# Mutating a minibinder against a phage gp6-like head-tail connector protein

The target was a phage gp6-like head-tail connector protein from Eubacteriales.

Target sequence: MIDCLSILSALREYYSAEGTDEELAPLCTAAAKEILPIISPKAEHSDIRLINLAAAMVNYRLCVKNMHSAEGVTSFKAGDVTVSVSPSAIIEQAEKEKAAATVAALPLLKDESFFFGQVSI

Starting minibinder sequence: QHLSIEELIKIMKKLIKKMKRDSKEVRKAIMFFKIFTTFYEEAKKNGNKKKVKKYEKILRKIAKYLIKEAKKKKS

A model of the two together, with the target as the first chain:
């Protein structure tokens, strides 16, 4: 099974996820359990491509969860400029990153179980 | 000052990996930089020069903020 602490580290380092270890660790464990059945028997569970895929899955779920919050628009002010993005733009970016992580991990996944249908998870 | 936007994006990806994420504003700025990099790349691929100029300007401003924040936390 993919190491939960490694997933949490990637989630924070690469995706800048917010939350305490207590809030995030269960999500990382759940992602590791969800990926476990589709990992190729030949694959090392320590492979960074699997860790990054699990982290991308957690990040996507966090972005979707945060969409259901009362905040409809995210903005950032850097000095004299204010930029904003919609919640849908945040989710689209997270989905794009999950798709890219999926493609990168494909050599480590079972062939028959991870085409078309797995992209929708 | 004389960096192309592509060189700036490469530098910023390396900087972002090393930055401490203990500020809500820093985490937001990192997220925005990633999103606008995607928008820039799509606009460039589609040949939309107006959007390319717009997103480049936004990316440079976010990068300036992040570079400034990284210097504060160097020591």
């Amino acid at each position: 099974m993919i190491d939960c602490l490694s997933i949490l580290s990637a989630l924070r380092e690469y995706y800048s996820a917010e939350g305490t270890d207590e809030e995030l660790a269960p999500l990382c464990t759940a992602a590791a359990k969800e990926i476990l059945p589709i990992i190729s028997p030949k694959a090392e569970h320590s492979d960074i491509r699997l860790i990054n895929l699990a982290a991308a899955m957690v990040n996507y779920r966090l972005c979707v969860k945060n969409m259901h919050s009362a905040e409809g628009v995210t903005s950032f002010k850097a000095g004299d400029v204010t930029v904003s993005v919609s919640p849908s733009a945040i989710i689209e970016q997270a989905e794009k990153e999950k798709a890219a992580a999926t493609v990168a991990a494909l050599p480590l996944l079972k062939d028959e179980s991870f085409f078309f249908g797995q992209v929708s998870i | 000052q004389h960096l192309s936007i592509e060189e700036l994006i490469k530098i910023m990806k390396k900087l972002i990996k090393k930055m401490k994420r203990d500020s809500k504003e820093v985490r937001k700025a990192i997220m925005f930089f990633k999103i606008f990099t995607t928008f820039y790349e799509e606009a460039k691929k589609n040949g939309n020069k107006k959007k390319v100029k717009k997103y480049e300007k936004i990316l440079r401003k976010i990068a300036k903020y992040l570079i400034k924040e990284a210097k504060k936390k160097k020591s």

Every structure and binding effect described here was predicted by evaluating computer-generated interfaces, and none was measured.

## Variant 1: R27L, F32K and F36L

The mutations R27L, F32K and F36L, all in the binder's second helix, were disfavored by the calculation. In the starting design, R27 formed a salt bridge with target E18. F32 lay across the target's strands, touching T74, S75, F76, V83, S84 and V85, while F36 rested against V83 and V85.

The variant could not be placed reliably on the target, so its new contacts were unknown. Putting a charged lysine on a largely nonpolar surface was a plausible cost, as was giving up the salt bridge, but the effects could not be separated. The starting sequence remained the working design.

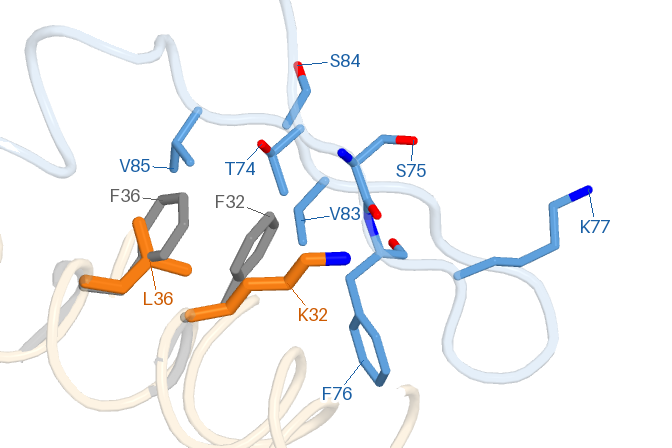
F32K and F36L are overlaid on the earlier pose near target F76, V83 and V85, with old side chains gray, new ones orange and target residues blue. Throughout, dashed lines are the polar contacts of just the one model drawn; the text follows the consensus of the predictions, so the two can differ.

## Variant 2: F32I and F39R

Predicted affinity was higher with F32I and F39R, both in the second helix. Isoleucine at binder position 32 covered less ground than phenylalanine but kept the hydrophobic partners, target F76, V83 and V85. Position 39 only grazed target A89, before and after. Binder K28 lost contact with target F76, and binder F36 with target V85.

A compact, branched side chain may have fitted the strands more comfortably, although the contacts did not account for the gain and either mutation could have supplied it. Both entered the working design.

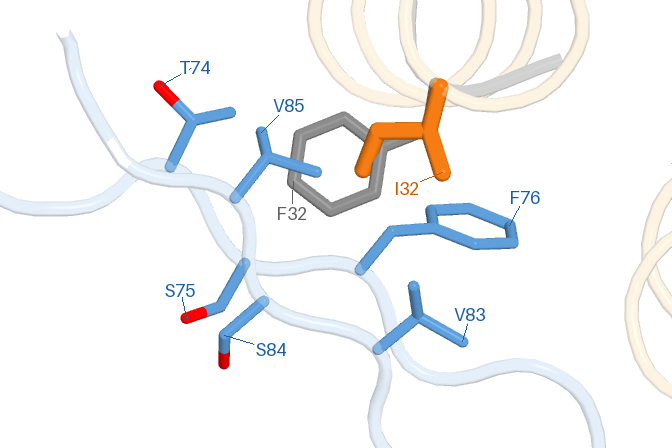
F32I is shown with target T74, S75, F76, V83, S84 and V85.

## Variant 3: I32A and K34Q

Combining I32A with K34Q gave a much poorer predicted binder, with no dependable placement on the target. Binder I32 had been nestled against target F76, V83 and V85. K34, on the same helix, had formed a hydrogen bond to the backbone of target Y14 and a salt bridge with target E97.

Alanine is probably too short to fill that hydrophobic space, and glutamine can form hydrogen bonds but has no charge to pair with a glutamate. Either loss could have mattered. Neither mutation was kept.

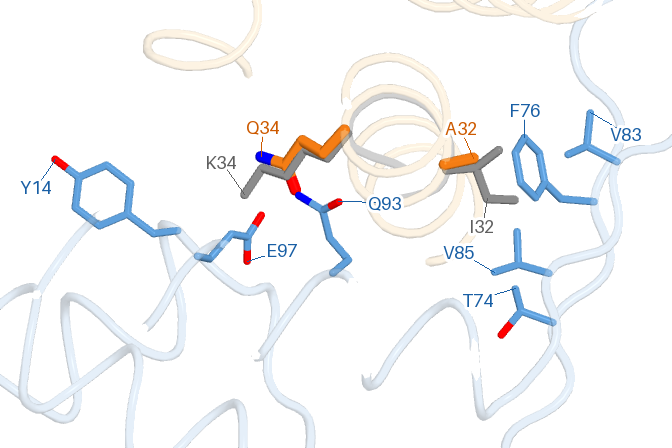
I32A and K34Q are shown with target Y14, F76, V83, V85 and E97.

## Variant 4: K34H, F36V and T38Y

K34H, F36V and T38Y together were predicted to destabilize the complex severely. Again, no trustworthy pose emerged. Along the binder's second helix, the mutations replaced the lysine paired with target E97, the phenylalanine against target V83, and a threonine that hydrogen-bonded to target Q93 and leaned on K96.

Histidine is shorter than lysine and mostly uncharged, valine offers less hydrophobic surface than phenylalanine, and tyrosine needs far more room than threonine. Any of these might have disrupted the fit. The working design was unchanged.

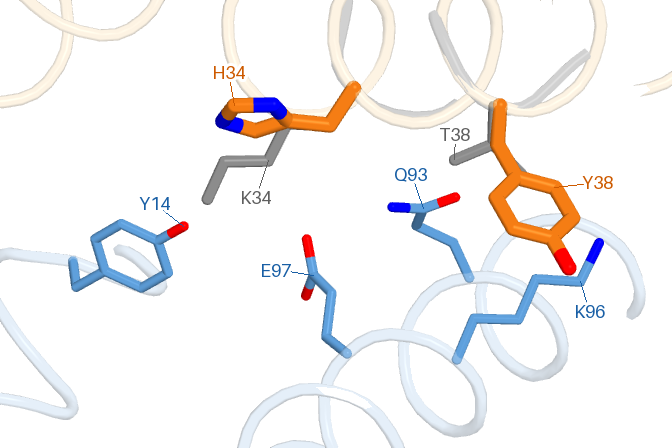
T38Y and K34H are overlaid on the earlier pose beside target Y14, Q93, K96 and E97.

## Variant 5: K34D and K61I

With K34D and K61I, predicted affinity was lower. Aspartate at binder position 34 lost the bond to the target's Y14 backbone and put a negative charge near target E97, where a salt bridge had been. In the binder's third helix, I61 still touched target V81 but could not reproduce the lysine's salt bridge with D80, in a target loop.

Binder I32 and I62 picked up contacts with target S75 and F76, respectively, while binder R21 lost its hydrogen bond to the Y14 backbone. The lost charge pairing probably outweighed the added packing, and the variant was set aside.

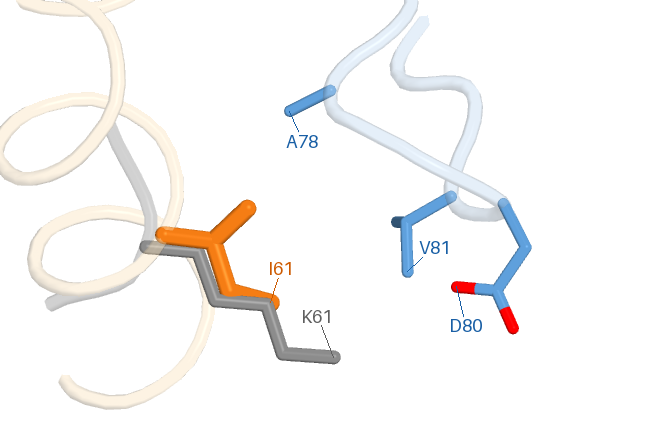
K61I is shown beside target A78, D80 and V81.

## Variant 6: I58F

The calculation disfavored I58F, a lone mutation in the binder's third helix. Isoleucine had packed against target V83. Phenylalanine reached both V81 and V83, and binder I62 also came into contact with target F76.

The contacts alone therefore did not explain the result. The rigid ring may have fitted awkwardly between the helix and the strands, since touching more residues does not ensure better packing. I58 was retained.

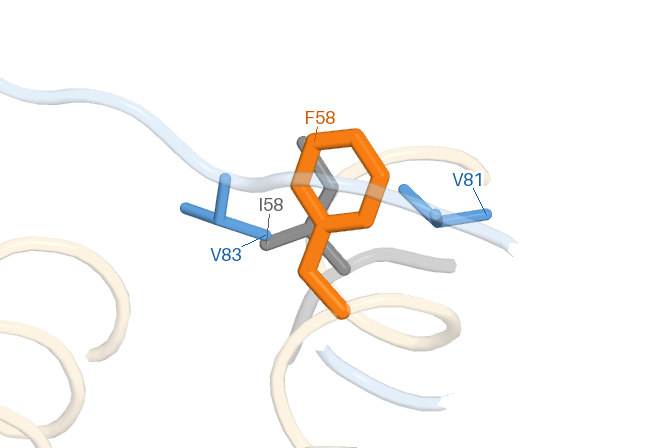
I58F is shown with target V81 and V83.

## Variant 7: E42Y and I62V

The E42Y and I62V variant was a poorer predicted binder. E42, in the binder's second helix, had formed a salt bridge with target K96 while also lying near the like-charged target E92. Tyrosine removed both interactions and found no lasting partner. In the third helix, V62 packed against target F76, whereas I62 had only brushed A78. Binder K34 also gained contact with target Q93.

The bridge to K96 may have been worth more than the new packing and the relief of repulsion. Both mutations were discarded.

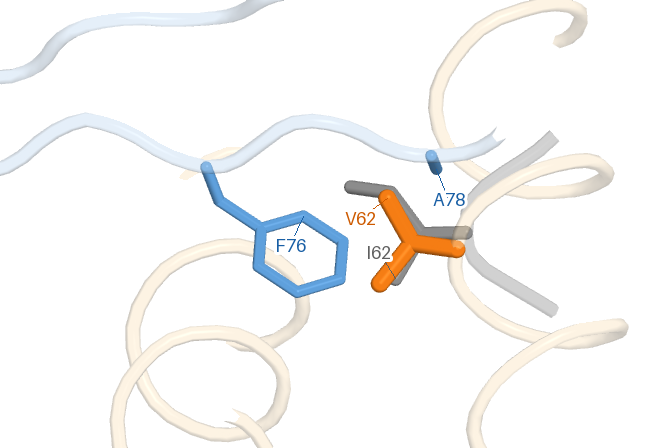
I62V is shown near target F76 and A78.

## Variant 8: K34R

On its own, K34R was predicted to stabilize the complex. Arginine preserved the salt bridge with target E97. In place of the lysine's hydrogen bond to the target's Y14 backbone, it packed against Y14 and Y15, and its own backbone hydrogen-bonded to target Q93. Binder R21 lost its bond to the Y14 backbone.

Arginine's broad, flat guanidinium group can lie against aromatic rings while carrying a positive charge, which probably suited this site. That reading also fitted the glutamine, histidine and aspartate variants, though each of those carried other mutations. K34R joined the working design.

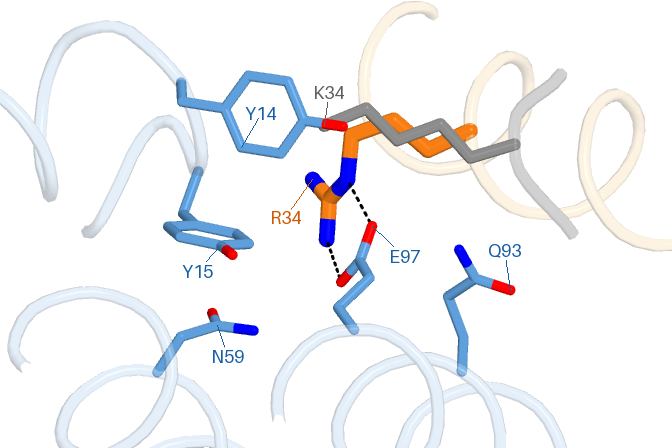
K34R is shown among target Y14, Y15, N59, Q93 and E97.

## Variant 9: R39L and K61L

Predicted affinity fell sharply with R39L and K61L. Binder R39 had lightly touched target V85 and A89, and leucine made no persistent contact there. L61, like the earlier isoleucine, stayed against target V81 but gave up the salt bridge with D80. Binder I58 gained contact with target V83 as binder I32 lost it, and R34 lost its backbone bond to target Q93.

Both variants with a hydrophobic residue at position 61 thus fared worse, suggesting that its charge mattered, although neither isolated the change. The working design kept R39 and K61.

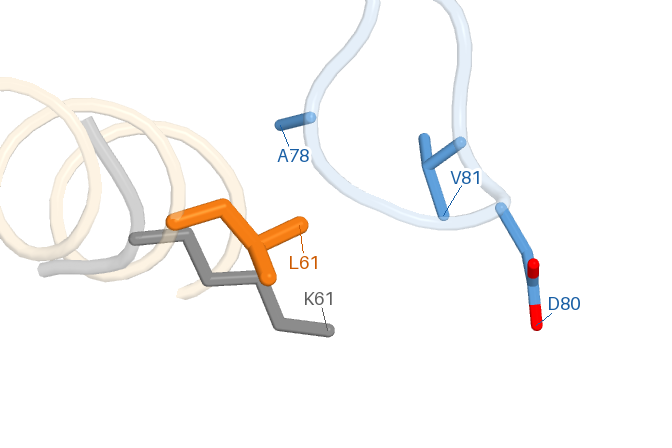
K61L is shown next to target A78, D80 and V81.

## Variant 10: K17R and D22P

The pair K17R and D22P was favored by the calculation. In the binder's first helix, K17 had scarcely reached target E13. Arginine packed against E13 and Y14, forming a salt bridge with the former and a hydrogen bond with the latter. In the following binder loop, P22 just touched target S16, where aspartate had had no regular partner.

Binder R21 let go of target E13 and lost its hydrogen bond to S16, while binder I32 gained contact with target V85. Arginine may again have suited a site combining an acid and a tyrosine, but proline could also have helped by stiffening the loop. Both were carried forward.

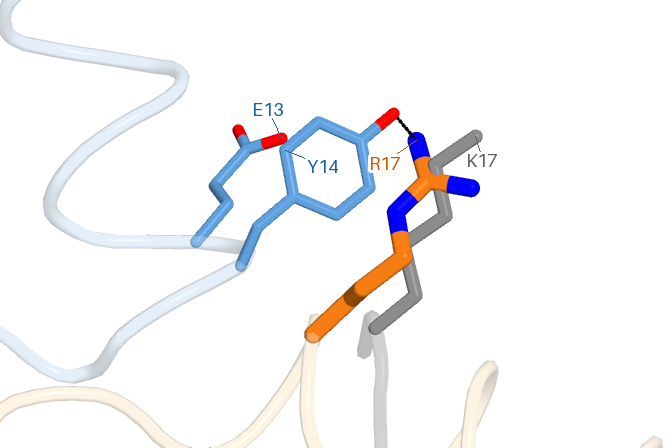
K17R is shown with target E13 and Y14.

## Variant 11: K13Q and Y65V

K13Q with Y65V left predicted affinity essentially unchanged. Binder position 13, in the first helix, had no sustained target contact as either residue. In the third helix, V65 packed against target F76 just as tyrosine had, suggesting that this contact did not require an aromatic ring. The working design stayed as it was.

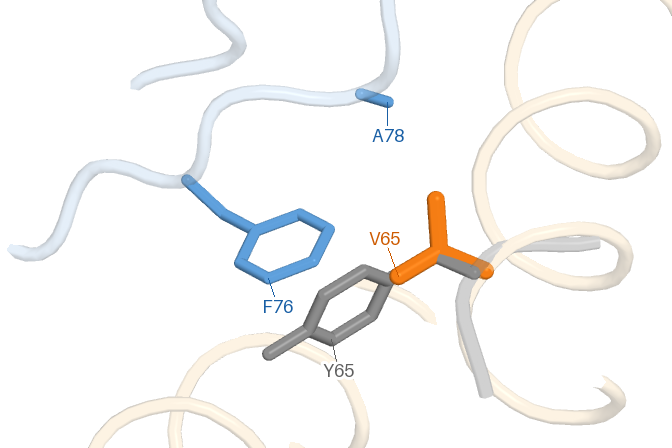
Y65V is shown beside target F76 and A78.

## Variant 12: K20R, A29G and Y65V

Together, K20R, A29G and Y65V made a better predicted binder. Position 20, in a binder loop, stayed clear of the target. In the second helix, A29 had packed against target F76, and glycine only skimmed it. V65 now reached target A78 as well as F76, and binder I62 gained contact with F76.

Smaller side chains at positions 29 and 65 may have let the third helix settle against the strands. Y65V had brought no gain alongside K13Q, so the benefit probably depended on its companions. All three entered the working design.

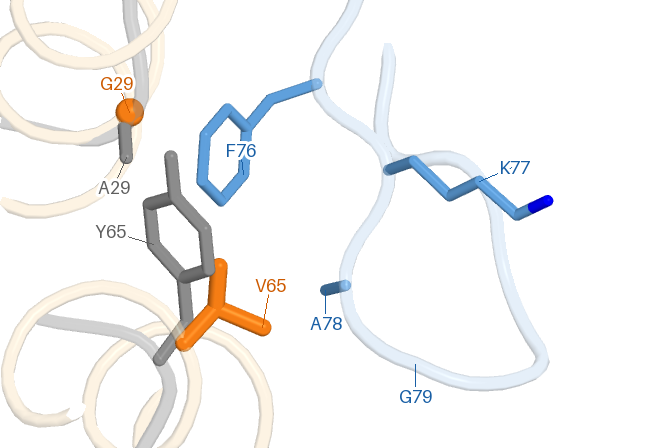
Y65V and A29G are shown with target F76, K77, A78 and G79.

## Variant 13: L3I, I5M and K74A

The calculation was indifferent to L3I, I5M and K74A. These mutations lay near the binder's ends, in the opening loop, first helix and third helix, respectively. None of the positions held a stable target contact before or after, which was consistent with the result. They were not adopted.

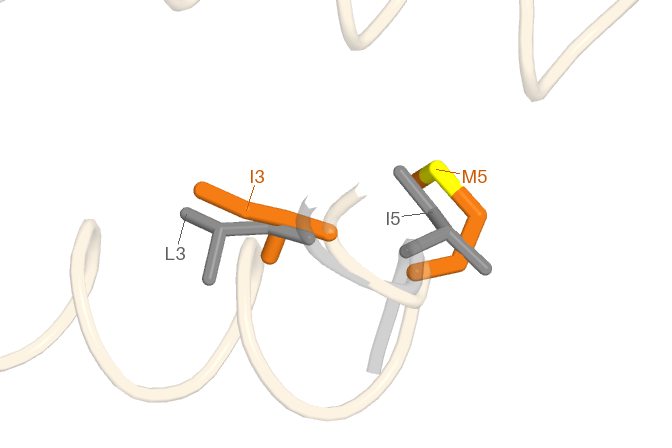
L3I and I5M are shown, with no target residue near enough to be drawn.

## Variant 14: R17D and E42Y

R17D combined with E42Y was strongly disfavored by the calculation. Binder R17 had packed against target E13 and Y14 and hydrogen-bonded to Y14, whereas the short, acidic aspartate only grazed Y14. Tyrosine at binder position 42 again gave up the salt bridge with target K96 without replacing it.

Binder R34 also shifted, gaining packing and a hydrogen bond with target Y14 but losing Y15, Q93 and E97. The mutations appeared to unsettle a wider polar network, and neither was kept.

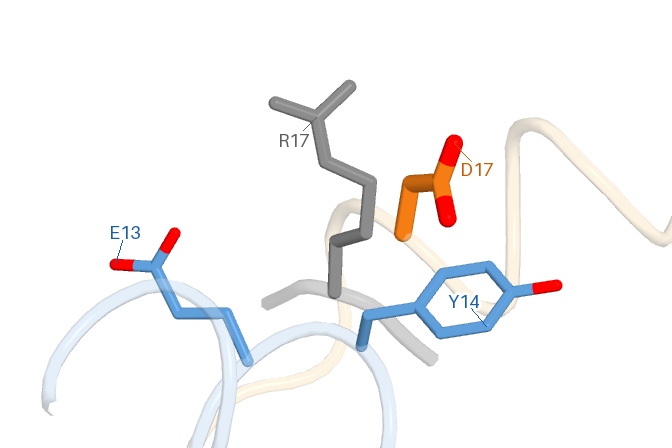
R17D is shown near target E13 and Y14.

## Variant 15: K44E

Reversing a charge with K44E made no appreciable difference to predicted affinity. Although position 44 was in the binder's second helix, neither side chain engaged the target, so its charge presumably had little to act on. K44 remained.

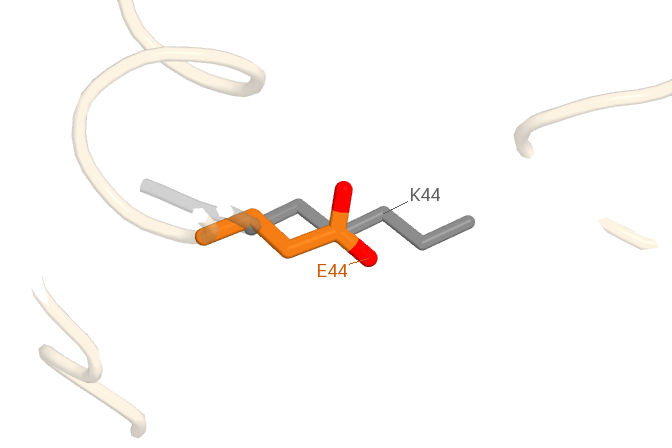
K44E is shown, with no target residue close enough to be drawn.

## Variant 16: K28Y and I32M

K28Y and I32M were predicted to destabilize the complex greatly. Binder Y28 kept the lysine's contact with target T74 and added F76. M32 retained target T74, S75 and V85 but lost F76 and V83, which isoleucine had also covered. Binder R27 traded hydrogen bonds to the backbone of target S16 and A17 for a salt bridge with E18, and binder F36 regained target V85.

Flexible methionine may have filled the hydrophobic site less well, or tyrosine may have crowded it away from F76. The variant was not retained.

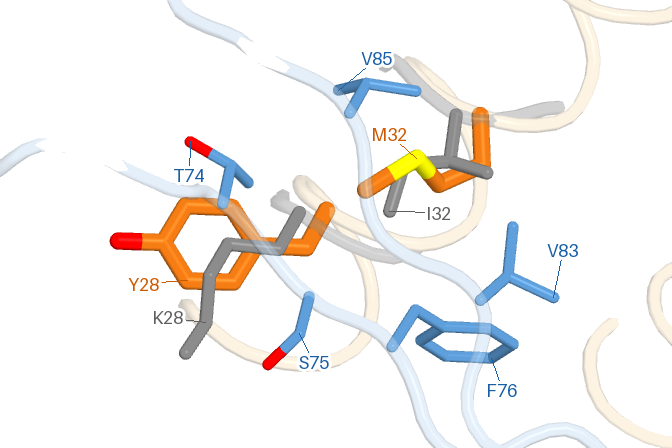
I32M and K28Y are shown with target T74, S75, F76, V83 and V85.

## The resulting design

The best design overall was variant 12, carrying K17R, K20R, D22P, A29G, F32I, K34R, F39R and Y65V. It was a far better predicted binder than the starting sequence, and its interface was modelled with confidence.

Final sequence: QHLSIEELIKIMKKLIRKMRRPSKEVRKGIMIFRIFTTRYEEAKKNGNKKKVKKYEKILRKIAKVLIKEAKKKKS

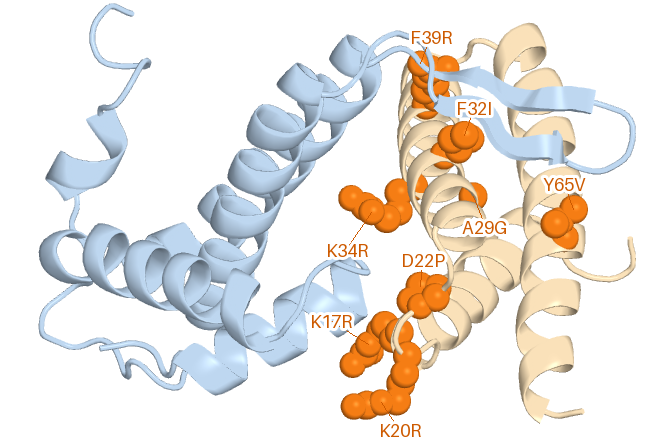
The final complex is shown with the target pale blue, the binder pale orange and the side chains that differ from the start as orange spheres.

## What the predictions favored for this target

The predictions favored closely fitted hydrophobic side chains against the target's strands. Binder I32 spanned target F76, V83 and V85, supported by binder F36 and I58 on V83 and by I62 and V65 on F76. Binder M31 and I35 extended the nonpolar contact to target I90. Phenylalanine at position 58 was disfavored, as were the combinations that put lysine, alanine or methionine at position 32.

Around that patch, the calculation favored complementary charges and hydrogen bonds. Arginine suited binder position 34, between target Y15 and E97, and appeared to suit position 17, beside target E13 and Y14. The best design also paired binder K61 with target D80, binder E42 with target K96 and binder T38 with target Q93.

The changes to avoid, by these predictions, were acids at binder positions 17 and 34 and the loss of charge at 34, 42 or 61, though each was tested only alongside other mutations. Variants confined to positions away from the interface made little difference.